# Fitting a nanobody to a surface of small side chains

How does a binder grip a surface that offers mostly small side chains? The target is a DUF4402 domain-containing protein from a marine sediment metagenome, possibly just one domain of it. The site is rich in strand threonines, each presenting a methyl group to pack against and a hydroxyl that can hydrogen-bond, with alanines and a few larger hydrophobic residues nearby. All structures and binding effects described here are computed, not measured.

Target sequence: MSDKRELGERPSFPVASTAFAQLSFPNGATGATLIDTATLNINGVIEQIEIEISTFTDGAKTMTINIASAQNANLFNEGSLADATTHLKQALSFKNSADADFNPALVDGALTLTGTISGDPGASGGTVDVTIFYR

Starting nanobody: QVQLQESGGGLVQAGGSLRLSCAASGTISNILAYGWYRQAPGKEREFVAAILWTGDTDYADSVKGRFTISRDNAKNTVYLQMNSLKPEDTAVYYCAVIRLDLEKHGPVTYWGQGTQVTVSS

Predicted complex (target, then binder):
Amino acid sequence: MSDKRELGERPSFPVASTAFAQLSFPNGATGATLIDTATLNINGVIEQIEIEISTFTDGAKTMTINIASAQNANLFNEGSLADATTHLKQALSFKNSADADFNPALVDGALTLTGTISGDPGASGGTVDVTIFYR
Amino acid sequence: QVQLQESGGGLVQAGGSLRLSCAASGTISNILAYGWYRQAPGKEREFVAAILWTGDTDYADSVKGRFTISRDNAKNTVYLQMNSLKPEDTAVYYCAVIRLDLEKHGPVTYWGQGTQVTVSS
């Protein structure tokens, strides 16, 4: 029983908190510029990750997104993510593990987001917007 | 701290081949990429090749089809096979490693000391 509010008010669920970071990849990305990182600060249990990838001029290129803490280098790790797409990743539920994309993690502190593009995204460059929903 | 040791440079005739090696030691967890860069006299250092932790490879246009980057993860060593060498390839070649430092919350780049490659006509 997650909500203990009294009868007479509509029960409410805790509002999910969000953390946001954007990664950027330049036209002509090569070598070190195929990688970008950002820090996210989370205090709670991660329930959902939204990965929005811009349209690349070279649409054959894909993203790998990793999220790590000091204690766990692979809290989240997904490759072959297509451009021009919002990738929605749901945490493992105790009720239905078959629908989950990752295991929920209790986090209190900084996470490192790492994006790795498979090659030069082309003239438009590329961006990746990552939003983490946590409670 | 990561230490990098390059080897395999030298003098070679145009059209010849060399294989560079770079061994990484020290704190070598969470490597994101190995790379090779080069710097000719009077020029800026330029990208040559990279192999990412994902297995993807990337090459400068000037070396594509002639150079091949590879790695041996068990030995923490990256290689650059250089074929069909040209006088324009003459430079000091530097190994680079990008490591994700989770305590500093970001990538850190480490450089080797460089190895000379000289291609005579």

Numbering is sequential along each chain, rather than by an antibody scheme. Every substitution is in the binder, and each round is compared with the best design so far.

## 1. H105R

Problem: H105, in CDR3, only grazes target T39, A110 and T112. What does the longer, positively charged H105R do?

Solution: It ranks worse, and the starting design stays. The model cannot place the variant with confidence, perhaps because these neutral residues offer arginine no charge partner.

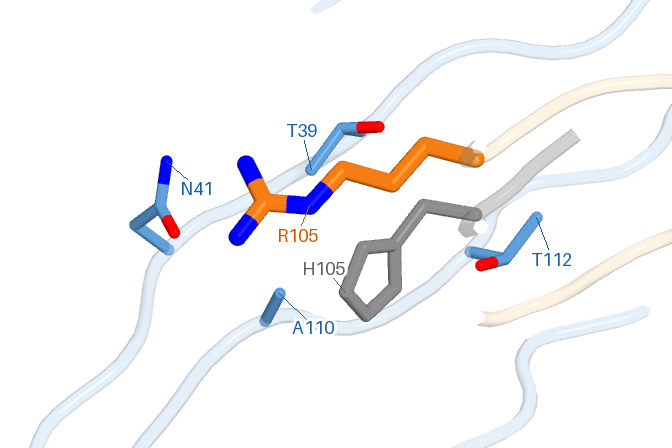
H105R near target T39, A110 and T112, with the old side chain gray, the new one orange and target residues blue. Throughout, dashed lines are the polar contacts of just the one model drawn; the text goes by what most predictions agree on, which may be fewer bonds.

## 2. G106S

Problem: G106, in CDR3, lightly brushes target T37. How does G106S fare?

Solution: It is predicted to boost binding and is carried forward. Serine still only brushes T37, but neighboring binder H105 now packs against target T112 and hydrogen-bonds to it. Serine allows fewer backbone shapes than glycine, so it may steady the loop.

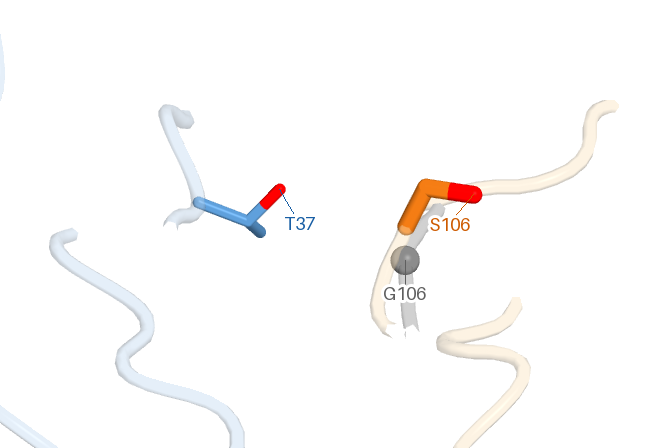
G106S beside target T37.

## 3. L100A+P107V

Problem: In CDR3, L100 rests against target T112 and P107 against target T37. What follows from L100A+P107V?

Solution: Predicted binding is far weaker, with no reliable pose. Alanine shortens a packing side chain and valine removes proline's backbone restraint; either or both could be responsible.

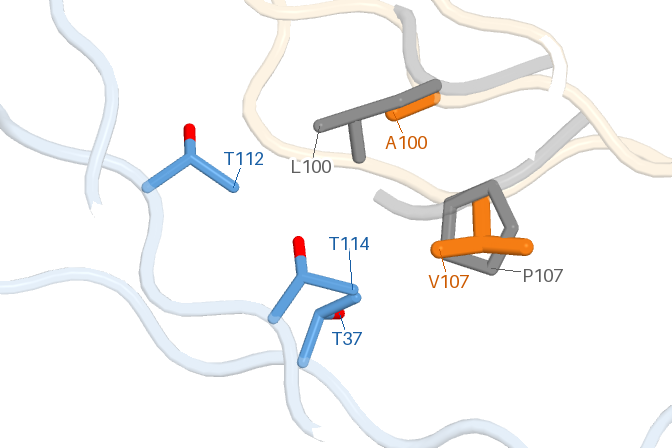
L100A+P107V with target T37, T112 and T114.

## 4. D58N+L102S

Problem: D58, in CDR2, hydrogen-bonds to target T30 and the G31 backbone, and packs against T30 and L34. L102, in CDR3, skims target A68, S69, A70 and T112. What does D58N+L102S do?

Solution: The pair ranks far worse, and the pose shifts. N58 keeps target L34 but trades its hydrogen bonds for one to the target S118 backbone, while S102 makes no lasting contact. Binder L32, W53 and H105 lose packing on target T114, N66 and A110, respectively. Aspartate may anchor the pose, though this pair cannot isolate its role.

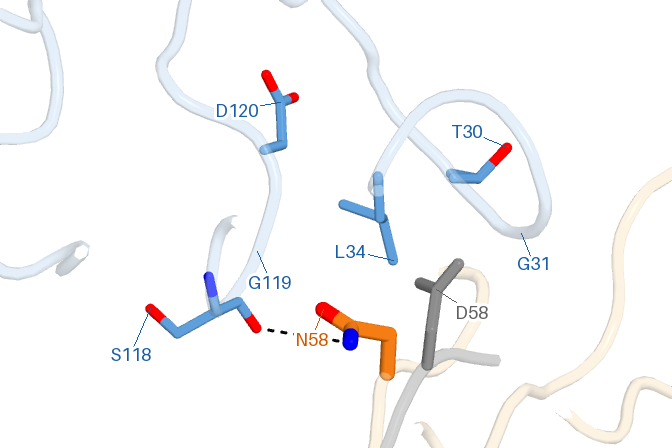
D58N among target T30, G31, L34 and S118.

## 5. L100Y

Problem: Binder L100 packs against target T112. How does the aromatic L100Y compare?

Solution: It is far less likely to bind, by the model, which finds no dependable pose. A rigid, hydroxyl-tipped ring may fit poorly where leucine lies against the strand.

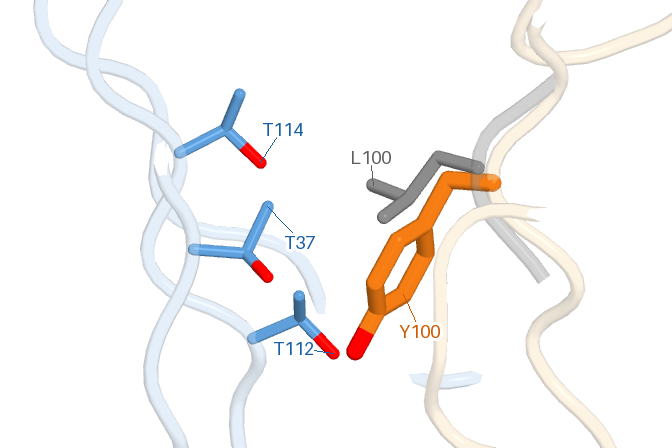
L100Y laid onto the earlier design's pose, near target T37, T112 and T114.

## 6. L52I

Problem: L52, in CDR2, touches target L34 and T116. What comes of L52I, a swap between isomers?

Solution: It is predicted to diminish binding greatly, and the placement becomes uncertain. Isoleucine is similarly hydrophobic but branches closer to the backbone, so shape probably matters here.

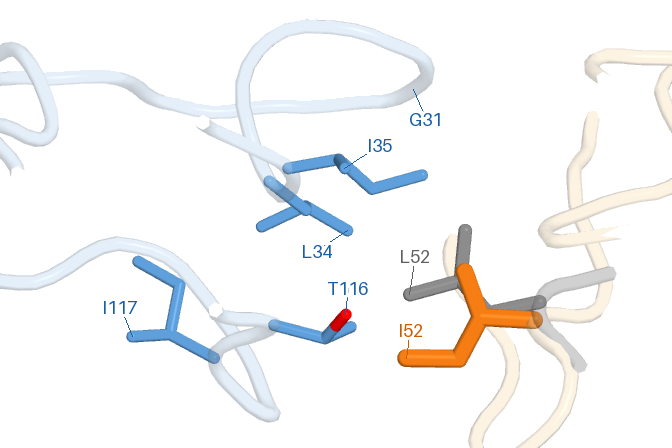
L52I near target L34, I35 and T116.

## 7. L32G

Problem: Binder L32, in CDR1, lies against target I35 and T114. What happens when L32G removes the side chain?

Solution: The variant ranks far worse and has no trustworthy pose. Glycine probably leaves that hydrophobic patch uncovered and may also loosen the loop.

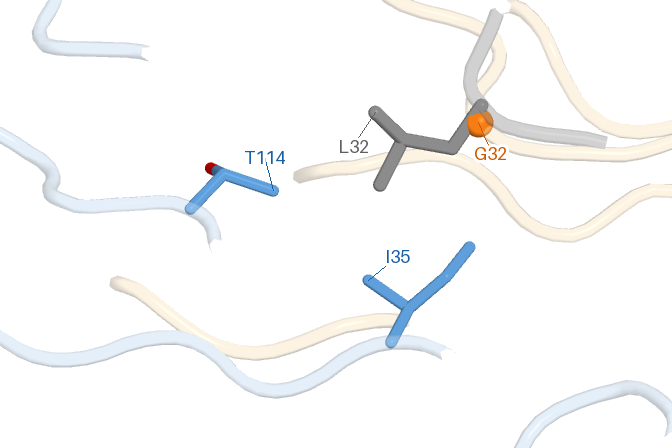
L32G beside target I35 and T114.

## 8. D56Y+L100S

Problem: D56, in CDR2, packs against target S118, and binder L100 against target T112. How does D56Y+L100S fare?

Solution: Predicted binding is much weaker, and no clear pose emerges. Tyrosine could crowd the target loop and serine could give up useful packing, but their effects cannot be separated.

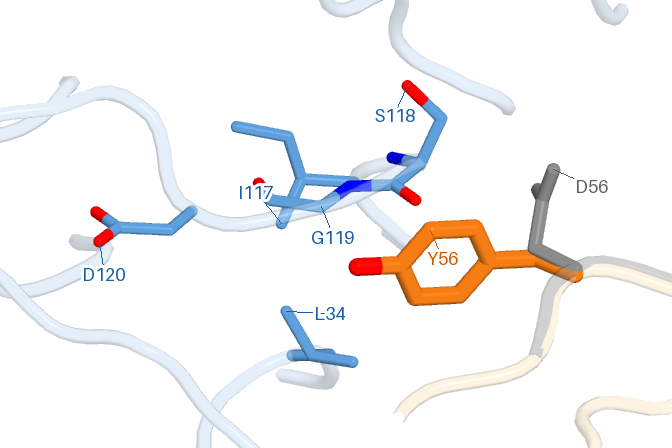
D56Y laid onto the earlier design's pose, near target S118, G119 and D120.

## 9. S106F

Problem: Binder S106 has only a glancing contact with target T37. What does S106F change?

Solution: It ranks far worse, without a settled pose, so serine stays. Glycine and serine both permit a modelled complex, suggesting that this part of the loop needs a small residue.

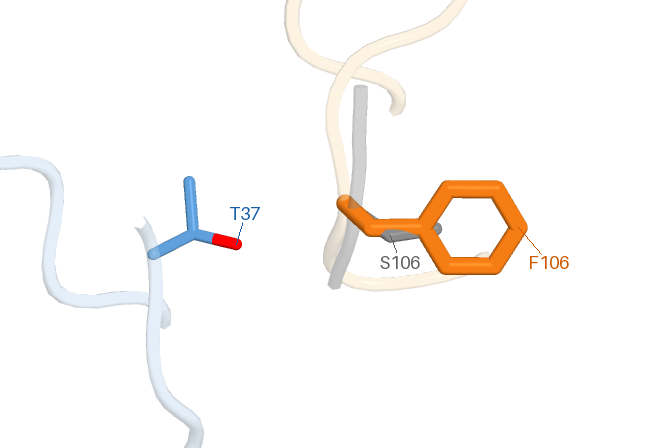
S106F beside target T37.

## 10. L100I+L102Y

Problem: Binder L100 packs against target T112, while L102 skims target A68, S69, A70 and T112. What does L100I+L102Y bring?

Solution: The pair is much less likely to bind, by the model. I100 packs against target T37 and T112, and Y102 against A68 and T112, but binder H105 loses its packing on T112. The new side chains may compete with histidine for that threonine.

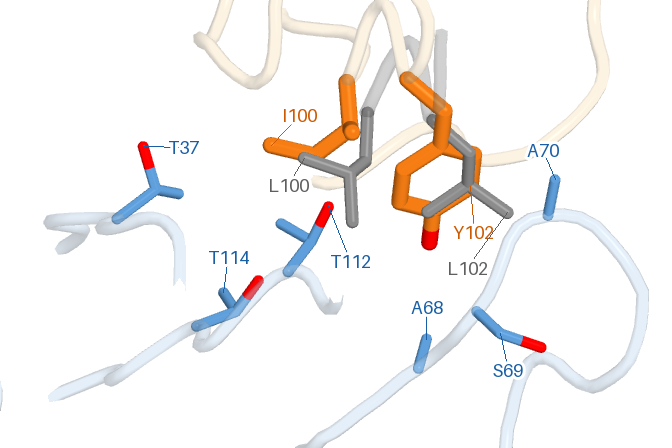
L100I+L102Y near target T37, A68 and T112.

## 11. L102F

Problem: Binder L102 sits loosely by target A68, S69, A70 and T112. What does L102F do alone?

Solution: It is predicted to diminish binding. F102 packs against all of these residues, yet binder H105 again loses its packing on T112. The ring may disturb its neighbor, so added contact need not mean a better fit.

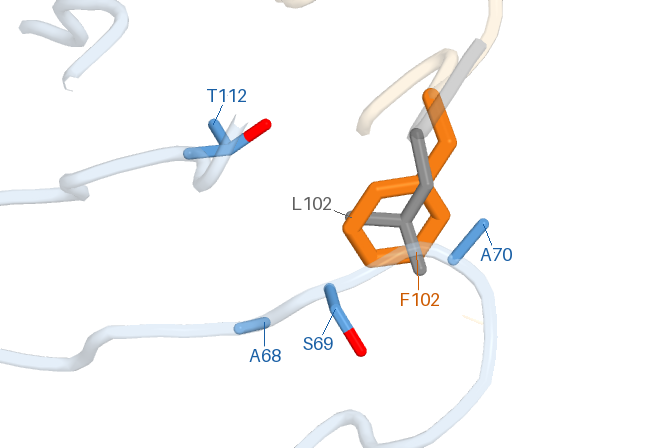
L102F with target A68, S69, A70 and T112.

## 12. H105L

Problem: Binder H105 packs against target A110 and T112 and hydrogen-bonds to T112. How does the nonpolar H105L compare?

Solution: Predicted binding is far weaker, with no convincing pose. Leucine's side chain cannot hydrogen-bond. Since arginine can, yet also ranks worse, histidine's compact shape probably matters too.

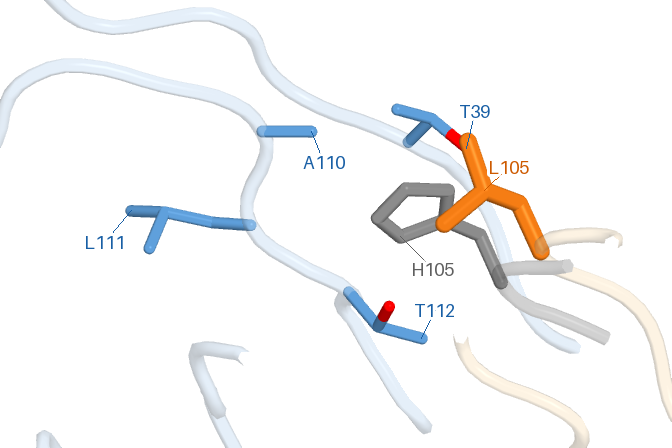
H105L near target T39, A110 and T112.

## 13. H105P

Problem: Binder H105 meets target A110 and hydrogen-bonds to T112. What follows from H105P?

Solution: It ranks far worse, and the model cannot settle on a pose. Proline removes the polar ring and restricts the backbone, either of which could upset this contact.

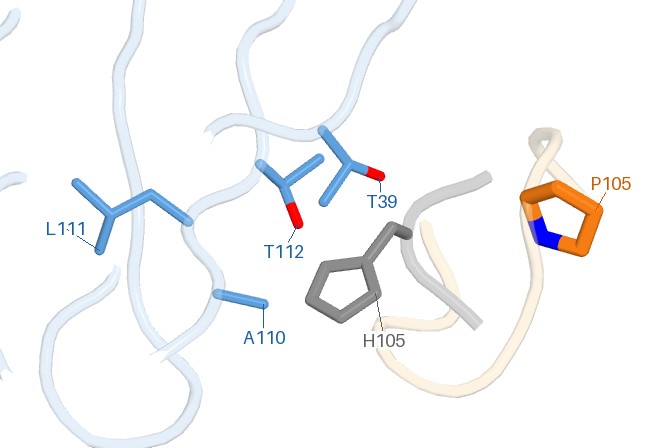
H105P laid onto the earlier design's pose, near target T39, A110 and T112.

## 14. W53H+V108T

Problem: W53, in CDR2, packs against target T64, N66 and N77 and hydrogen-bonds to T116. V108, in CDR3, has no persistent target contact. What does W53H+V108T do?

Solution: The pair is more likely to bind, by the model, and both substitutions join G106S in the best design so far. H53 gives up tryptophan's broader packing but keeps the hydrogen bond to target T116 and packs against it. Binder T108 stays clear of the target. A smaller ring may sit more comfortably, but neither substitution can be credited alone.

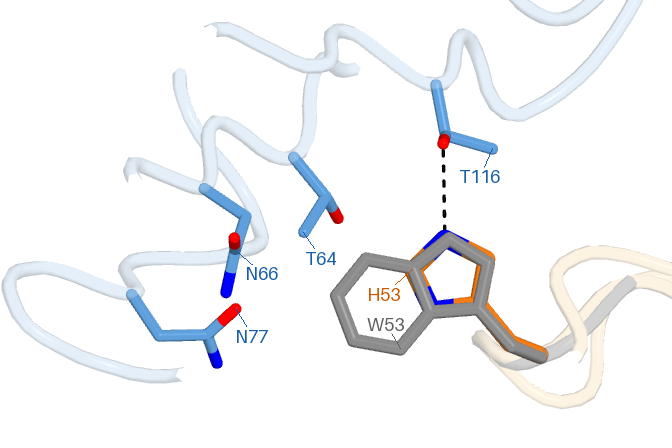
W53H among target T64, N66, N77 and T116.

## 15. L32F+L100F

Problem: Binder L32 covers target I35 and T114, and binder L100 meets target T112. How does L32F+L100F fare?

Solution: It is predicted to diminish binding sharply, leaving no reliable pose. Phenylalanine remains hydrophobic, so its bulk or flat shape is a likely difficulty at one or both positions.

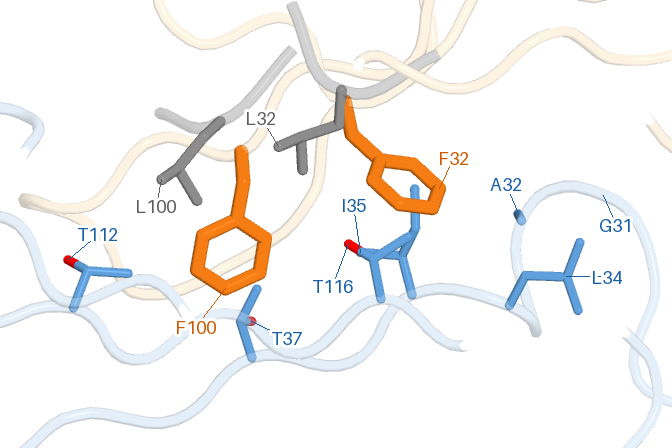
L32F+L100F laid onto the earlier design's pose, near target I35, T37 and T112.

## 16. L100Q

Problem: Binder L100 makes a nonpolar contact with target T112. What happens with the polar L100Q?

Solution: It ranks far worse. Q100 hydrogen-bonds to target T37 and packs against T37 and T112, and binder L102 gains packing on T112. However, binder L32 loses target T114, while H105 loses target A110 and its hydrogen bond to T112. Taken with the other variants here, this suggests that leucine's shape and nonpolar character best accommodate the surrounding contacts.

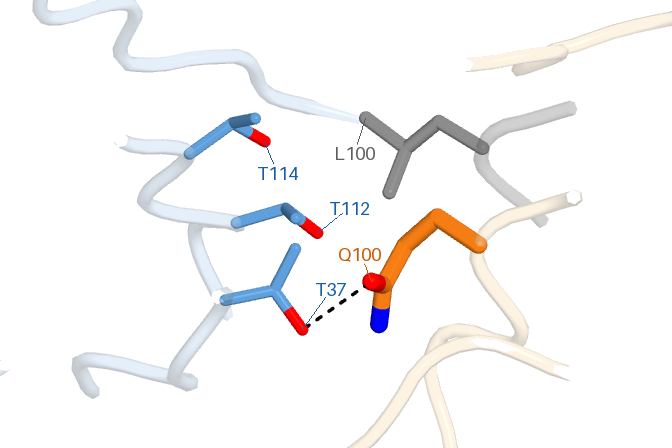
L100Q with target T37, T112 and T114.

## 17. A33L

Problem: A33, in CDR1, just reaches target I35. What does the larger A33L do?

Solution: Predicted binding is stronger, and the substitution is kept. L33 packs against target G31 and I35, probably filling space that alanine leaves open. Binder L102 gains packing on target A68. H105 loses its packing on target T112 but keeps the hydrogen bond, so that loss alone does not decide an outcome.

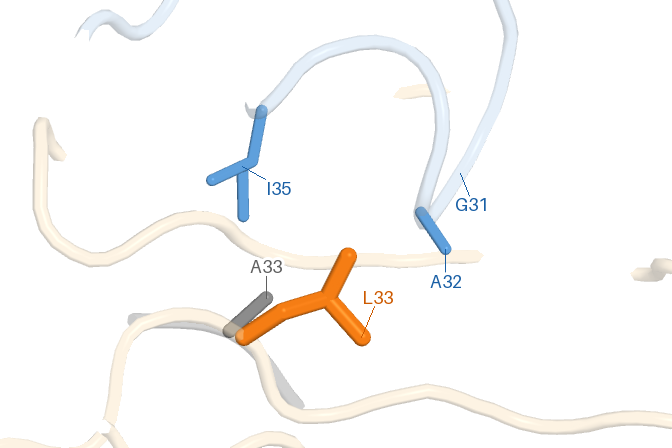
A33L beside target G31, A32 and I35.

## 18. L32Y

Problem: Binder L32 packs against target I35 and T114. How does L32Y compare?

Solution: It is far less likely to bind, by the model, and its pose is unresolved. Glycine and tyrosine each do poorly here, suggesting that the patch suits a medium-sized aliphatic side chain.

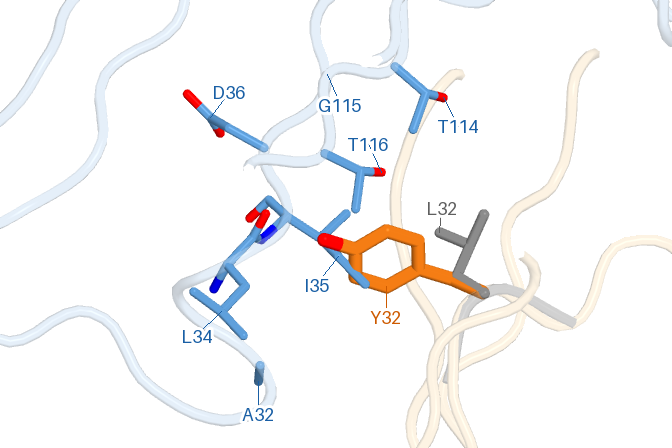
L32Y laid onto the earlier design's pose, near target I35, T114 and T116.

## What the predictions favor

The best design overall carries A33L+W53H+G106S+V108T. It ranks far better than the start, and its interface is predicted with confidence.

Final nanobody: QVQLQESGGGLVQAGGSLRLSCAASGTISNILLYGWYRQAPGKEREFVAAILHTGDTDYADSVKGRFTISRDNAKNTVYLQMNSLKPEDTAVYYCAVIRLDLEKHSPTTYWGQGTQVTVSS

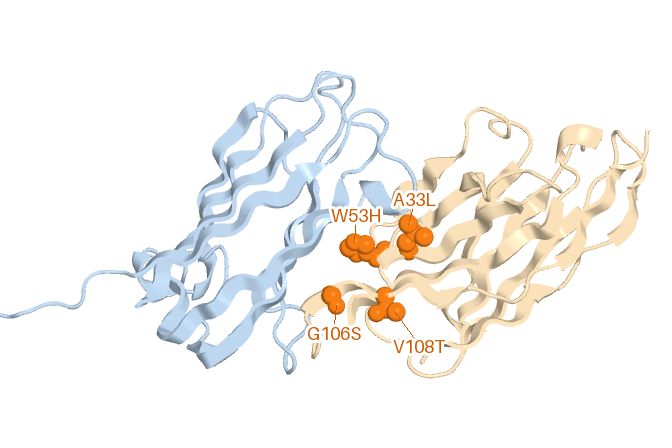
The final complex, with the target pale blue, the binder pale orange and side chains that differ from the start as orange spheres.

The predictions favor leucines for packing: binder L32 on target I35 and T114, L33 on G31 and I35, L52 on L34, I35 and T116, L100 on T112, and L102 on A68 and A73. Further packing comes from binder F47 on target T30 and G31, T54 on T64 and T116, and I98 on A32, all untested here. Binder D56 on target S118 and P107 on target T37 are changed only in pairs, so their individual importance is uncertain.

The favored polar contacts are compact: binder H105 hydrogen-bonds to target T112, H53 to T116, and D58 to T30 and the G31 backbone. The evidence is clearest for H105, since positions 53 and 58 change only alongside others. Binder position 106 prefers a small serine, apparently for its effect on the loop.

The predictions argue against aromatic rings at binder positions 32, 100, 102 and 106, glycine at 32, isoleucine at 52, glutamine at 100, and arginine, leucine or proline at 105. They favor added bulk where there seems to be room, as at position 33, with the surrounding hydrogen bonds preserved.